Side-chain substitutions in a minibinder against cytochrome c-556

The target is cytochrome c-556 from Agrobacterium fabrum: AGEVEKREGMMKQIGGSMGALAAISKGEKPFDAAAVKAAVTTISTNAKAFPDQFPVGSETGSAAAPAIWENFDDFKAKAAKLGTDADAVLANLPTDQAGVATAMKTLGADCGTCHQTYRLKK

The starting design is a minibinder of 93 residues: NDDRELRRLVREAKRALRRIGRKGLRVIRRRKRAGVSQAARIDTALNVVIDLMAVVHRFSEAAGGRLDRNPAAWWDVMDTLWDVIDAVMLLAR

Here is the predicted structure of the unmutated complex.
Amino acid sequence: AGEVEKREGMMKQIGGSMGALAAISKGEKPFDAAAVKAAVTTISTNAKAFPDQFPVGSETGSAAAPAIWENFDDFKAKAAKLGTDADAVLANLPTDQAGVATAMKTLGADCGTCHQTYRLKK
Amino acid sequence: NDDRELRRLVREAKRALRRIGRKGLRVIRRRKRAGVSQAARIDTALNVVIDLMAVVHRFSEAAGGRLDRNPAAWWDVMDTLWDVIDAVMLLAR
């Protein structure tokens, strides 16, 4: 029961961080290096921990597609790529809005790749 | 009250997401017909994704603590977000 709440919370943390980065990249919020670092750190931390919340037996009660458990190695690889790419951004933090937009394109593509296969559609 | 305001914010966010998505689809479709490379079309789609995520950020800021009382509202907006992203990214390929 706790796994569903935890992984939904992790997705909310990742989604919120991506939204904040988007706002900075568009100039809707001022560039703030500490805020960028915090947002990308949140993405990295949650992406790396995310697969741990999908043990066998936690399949029901959520929007998680059954394909996750059928293709768990692939699911883990996609989550790890997001974590790895977020770490690369942390190692060379953007210094302006354009740099944030570039990082967003990499991280956003990682999100899309995973969600196309593993998010249940209504 | 808070519930009515949150429902209004959800409607406005979803409308904005769909508007940005329709505009993005038109741009990508035009570039595809023009023979623009797949890499360039995907880059255009990712700029649309950034615009979409900024809408979600503005929604979150405007909704504030109301989301604590009705967390389903966040996921309602996120469903629309991901439907639009999927459409834009699929067309760009």

The site is a largely helical surface that meets binder helices 2 and 4. Helix 2 covers nonpolar target residues such as M18, A22, A101 and M104, bordered by the charged K26, E28 and K105. Helix 4 reaches from target E8 and K12 to H115, Q116 and a basic tail containing R119, K121 and K122.

All structures and binding changes here are computational predictions, unconfirmed by experiment. Each mutant is built from and compared with the incumbent, the best design so far, and its substitutions carry forward only if it takes that place.

M89L, on binder helix 4, is predicted to boost binding slightly. The methionine only grazes target Q116, while leucine brushes both G112 and Q116. The shorter, branched side chain may fit this edge more neatly, though such light contacts explain little. This mutant becomes the incumbent.

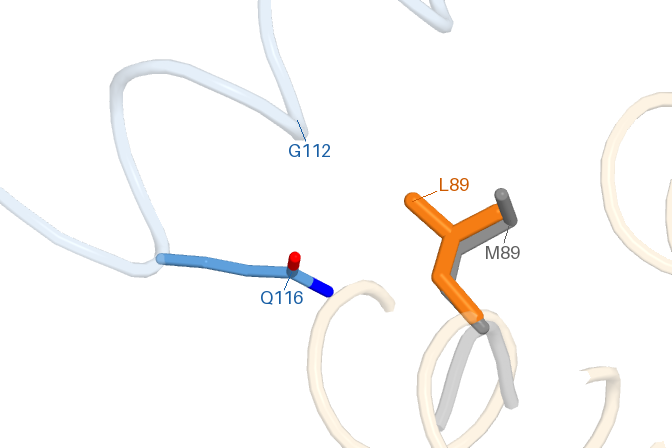
M89L near target G112 and Q116, with the old side chain gray, the new one orange and target residues blue. Only one of the repeated predictions is pictured each time, with dashes for its possible hydrogen bonds; the text follows the consensus of the predictions, so the two can differ.

With L46I and D51Y together on helix 2, computed binding goes down sharply. Position 46 still rests against target K105 and A109, but tyrosine 51 merely leans on target K26, where aspartate makes a salt bridge. The lost charge pair is a plausible cause, although neither substitution is tested alone.

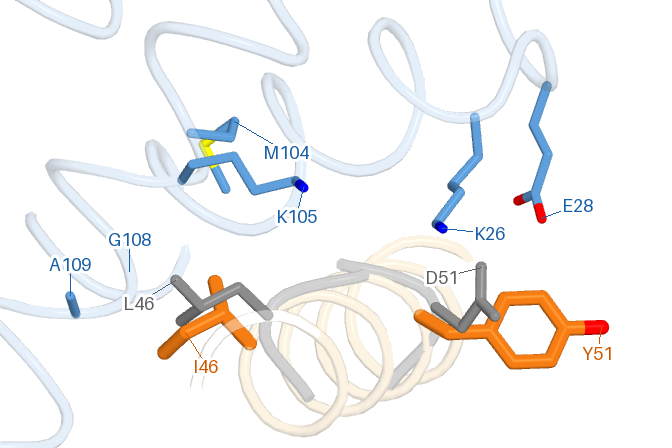
L46I and D51Y with target residues including K26, K105 and A109.

N47D leaves predicted binding about the same. On helix 2, a hydrogen bond to target K105 becomes a salt bridge. That lysine already pairs with binder D43, so another negative charge may add little.

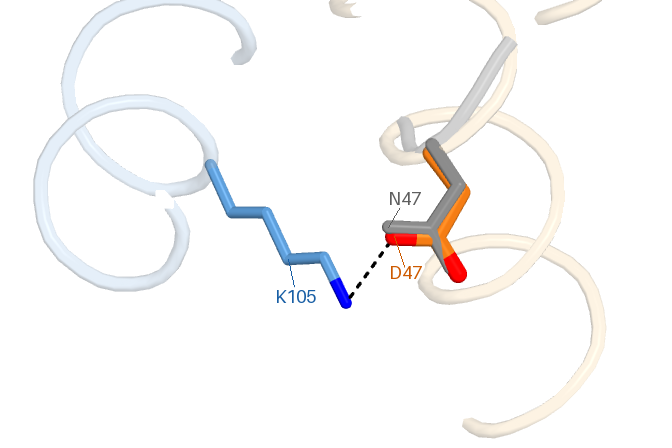
N47D beside target K105.

I50E makes predicted binding far weaker. The helix 2 isoleucine nestles among target A22, K26, A101, M104 and K105. Glutamate gains a hydrogen bond to target S25 but keeps only A101 and M104 of the old neighbors. Stripping water from a charge in this largely nonpolar pocket probably costs more than the hydrogen bond repays.

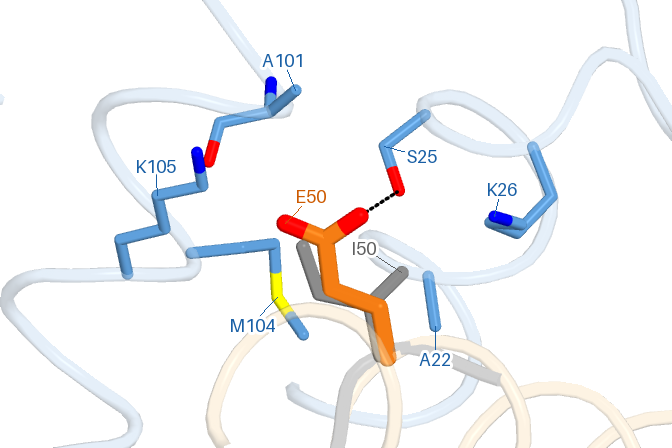
I50E among target A22, S25, K26, A101, M104 and K105.

Computed binding holds steady with G21A. Alanine generally favors a helix more than glycine does, but neither residue makes lasting contact with the target from this helix 1 position.

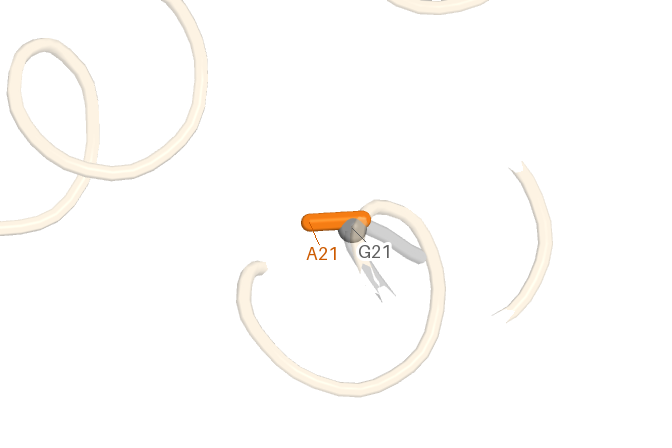
G21A, with no target residue near enough to draw.

I50M is predicted to diminish binding. Methionine retains target A101, M104 and K105 but lets go of A22 and K26. Since both side chains are nonpolar, the pocket seems to reward isoleucine's branched shape as well as its hydrophobicity.

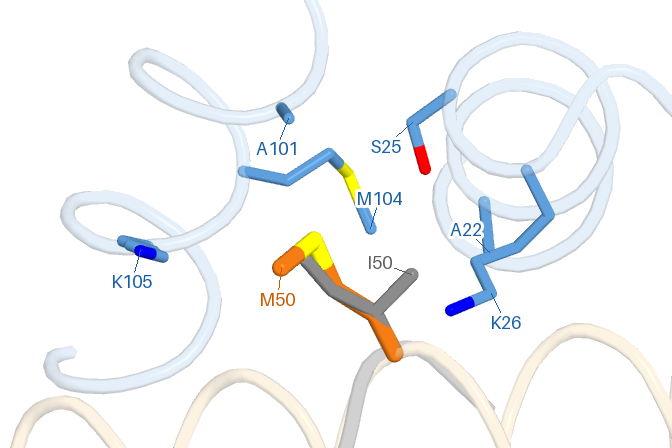
I50M among target A22, S25, K26, A101, M104 and K105.

W75D has little effect on computed binding. The helix 4 tryptophan lies against target E8, whereas aspartate finds no stable partner. That so large a ring can go suggests its contact contributes little.

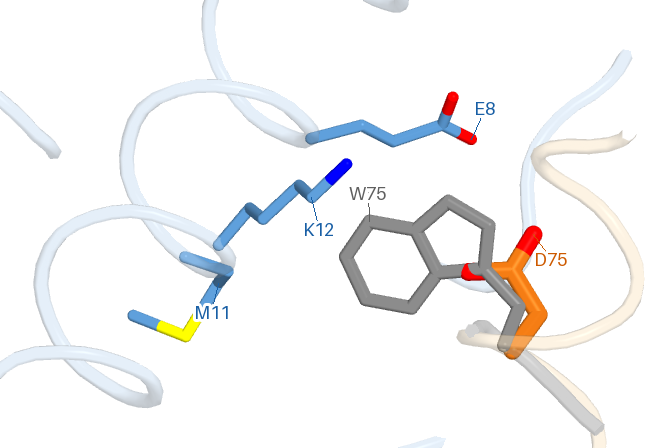
W75D with target E8, M11 and K12.

Pairing M53H with A54N leaves predicted binding essentially unchanged. On helix 2, histidine keeps the methionine's contact with target M18. Asparagine keeps the alanine's contacts with target A22 and K26 and adds a hydrogen bond to E28. That bond may be offset by the cost of burying polar groups, but the individual effects cannot be separated.

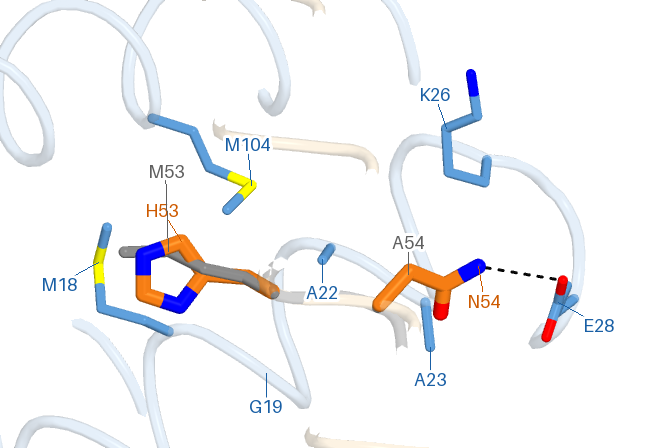
M53H and A54N with target residues including M18, A22, K26 and E28.

With M53S, computed binding goes down. Methionine sits against target M18, while the much shorter serine only skims M18, G19, A22 and M104. This position appears to need enough bulk to reach the target surface, which would also fit the tolerance of histidine.

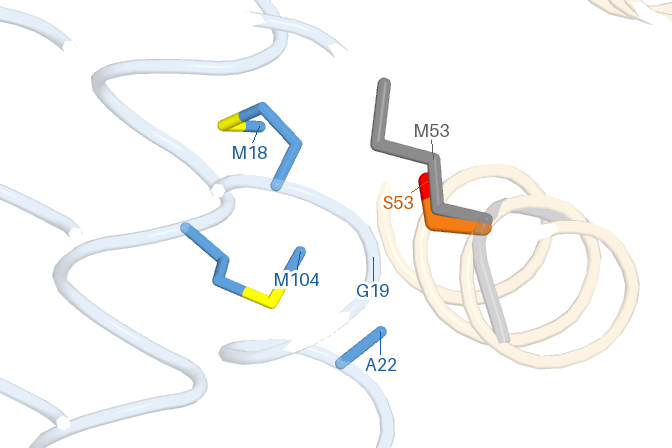
M53S facing target M18, G19, A22 and M104.

R4D and A39D together make no appreciable difference to predicted binding. These positions, on helices 1 and 2 respectively, have no persistent target contact before or after. Adding negative charge there brings no evident benefit, despite the site's many basic residues.

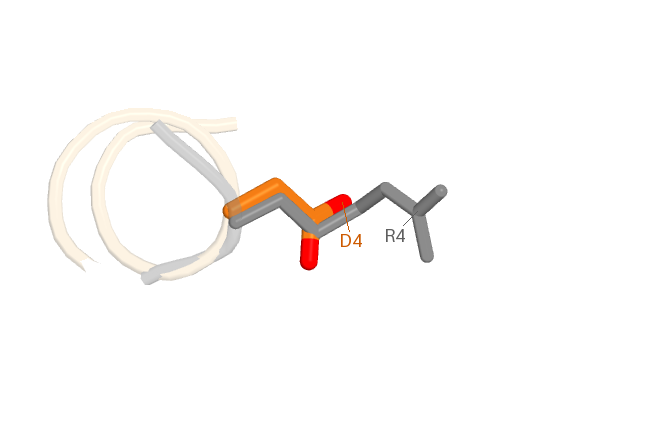
R4D, with no target residue close enough to show.

Predicted binding stays level with W74T. The helix 4 tryptophan covers target K12 and G15, and threonine scarcely reaches K12. Either the ring is dispensable or changes elsewhere compensate, such as a new salt bridge from binder E61 to target K29.

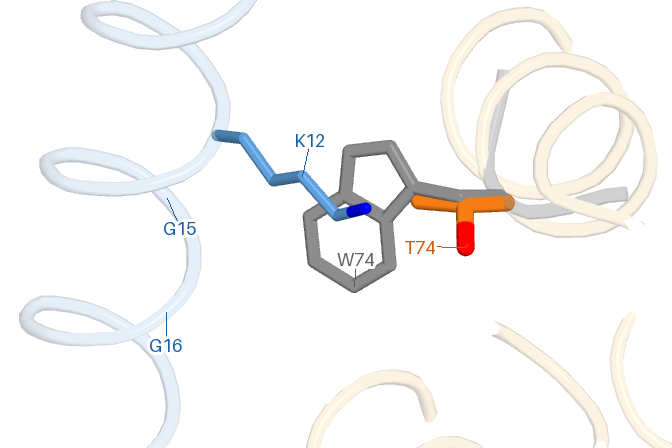
W74T with target K12, G15 and G16.

D86Y is predicted to diminish binding. The helix 4 aspartate forms a salt bridge with target R119, which tyrosine trades for contact with Q116. A neutral ring seems a poor replacement for an acid beside the target's basic tail.

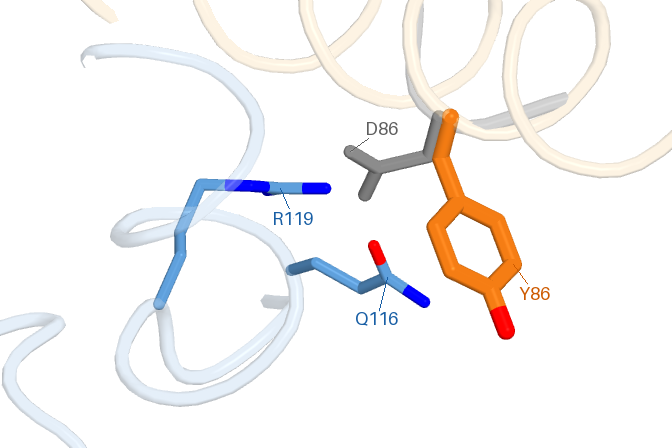
D86Y near target Q116 and R119.

For D83Y, one helical turn away, predicted binding is weaker. This aspartate also pairs with target R119, and tyrosine makes only glancing contact with it. The lost charge pair is again the likely reason, though binder R93 also loses its hydrogen bond to target Q116.

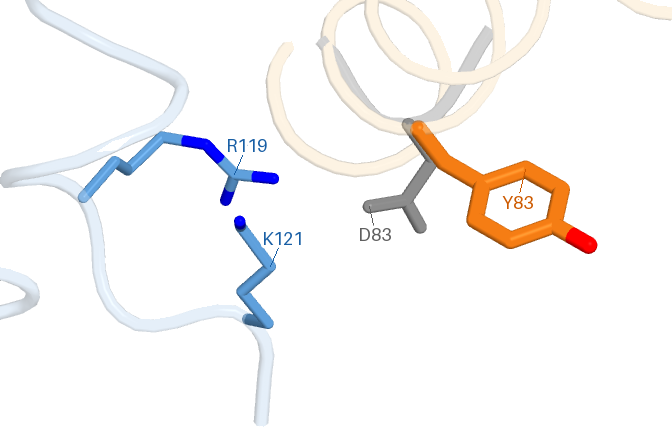
D83Y near target R119 and K121.

With W82Y, computed binding goes up slightly. The smaller ring on helix 4 keeps target C111, H115 and R119 and gives up G112, while binder D86 gains contact with target Q116. Tyrosine may sit more comfortably here, but the contacts do not clearly explain the gain. W82Y joins M89L in the incumbent.

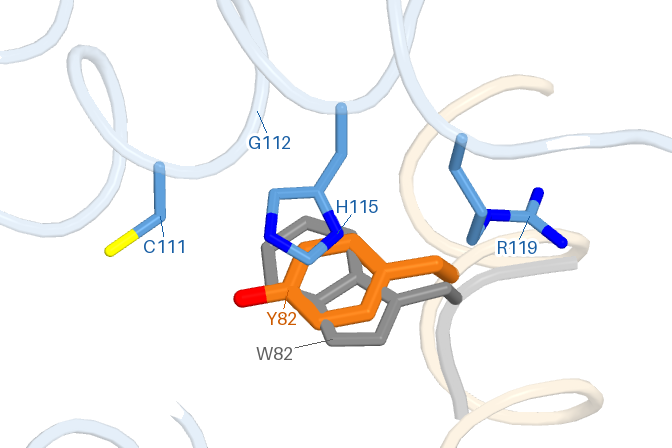
W82Y with target C111, G112, H115 and R119.

I28V combined with W75Q leaves computed binding much as it is. Position 28, on helix 1, engages the target in neither form. At 75, the tryptophan's contacts with target E8 and M11 give way to faint ones with E8 and A63, again suggesting a permissive position.

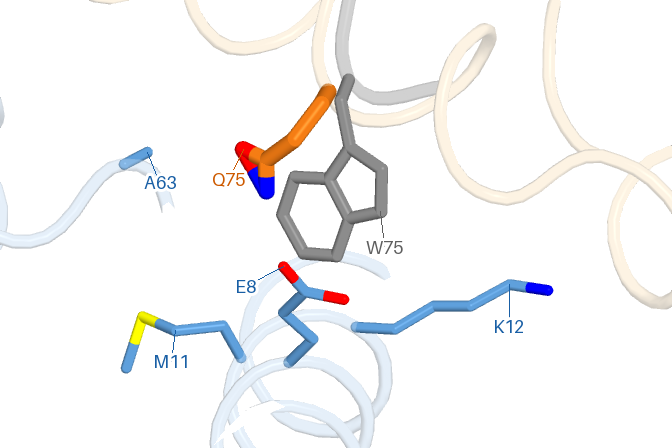
W75Q with target E8, M11, K12 and A63.

M53Y and I85E together are predicted to boost binding. Tyrosine 53 keeps target M18 and extends over G15 and G19, where the absence of side chains leaves room for a flat ring. On helix 4, isoleucine 85 grazes target G112, and glutamate lies just as lightly near G108, C111, G112 and H115. Meanwhile, binder Y82 loses target C111, and binder D86 loses target Q116. The tyrosine's wider coverage is an appealing explanation, but neither substitution can be credited alone. Both enter the incumbent.

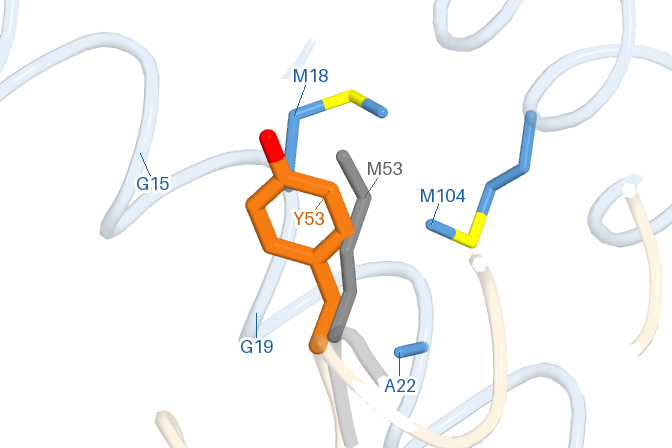
M53Y facing target G15, M18, G19, A22 and M104.

N47D with W75E yields about the same predicted binding. Aspartate 47 again turns the hydrogen bond to target K105 into a salt bridge. Glutamate 75 gives up the tryptophan's contacts with target M11 and K12 and sits against the like-charged E8. Any repulsion appears small or compensated, and the incumbent stays.

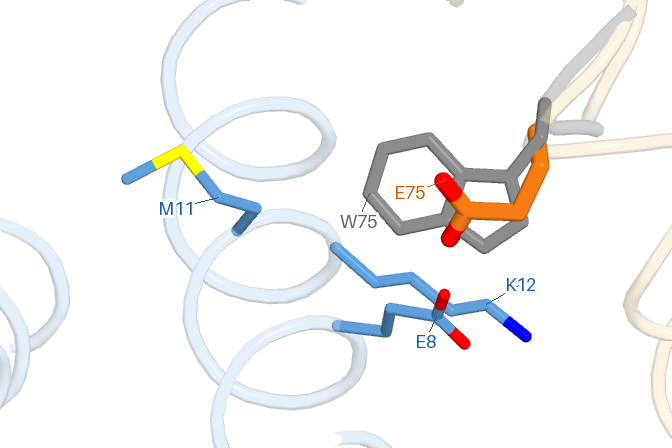
W75E with target E8, M11 and K12.

The best design overall carries M53Y, W82Y, I85E and M89L. Its interface is modelled with confidence, and its predicted binding is far stronger than that of the start.

Its sequence is: NDDRELRRLVREAKRALRRIGRKGLRVIRRRKRAGVSQAARIDTALNVVIDLYAVVHRFSEAAGGRLDRNPAAWWDVMDTLYDVEDAVLLLAR

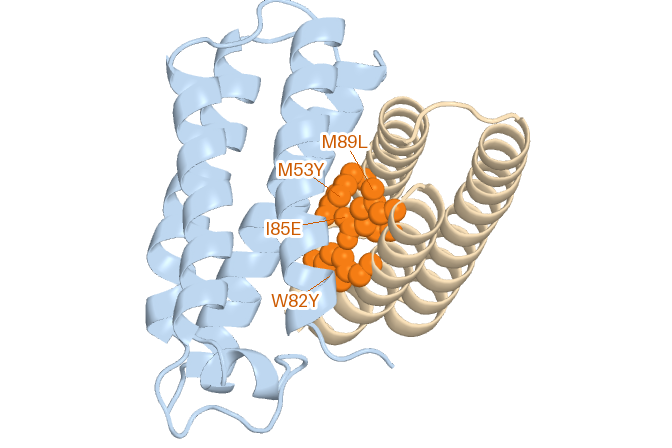
The whole final complex, with the target pale blue, the binder pale orange and side chains that differ from the start as orange spheres.

Against this target, the predictions favor a close nonpolar fit flanked by acidic residues. On binder helix 2, they prefer isoleucine at 50, spanning target A22 and M104, and a large side chain at 53, with tyrosine over target G15, M18 and G19 doing best in the company of binder E85. On helix 4, they favor aspartates at 83 and 86 beside the basic tail, although only D83 keeps its salt bridge to target R119 in the final model. Tyrosine at 82 and leucine at 89 each help slightly. Binder D51, paired with target K26, is probably worth keeping, though it is changed only alongside L46I.

The predictions argue against glutamate or methionine at 50, a side chain as small as serine at 53, and tyrosine in place of the acids facing the target's basic residues. Binder positions 47, 74 and 75 tolerate the substitutions tried without gaining from them, as do the tested positions away from the interface.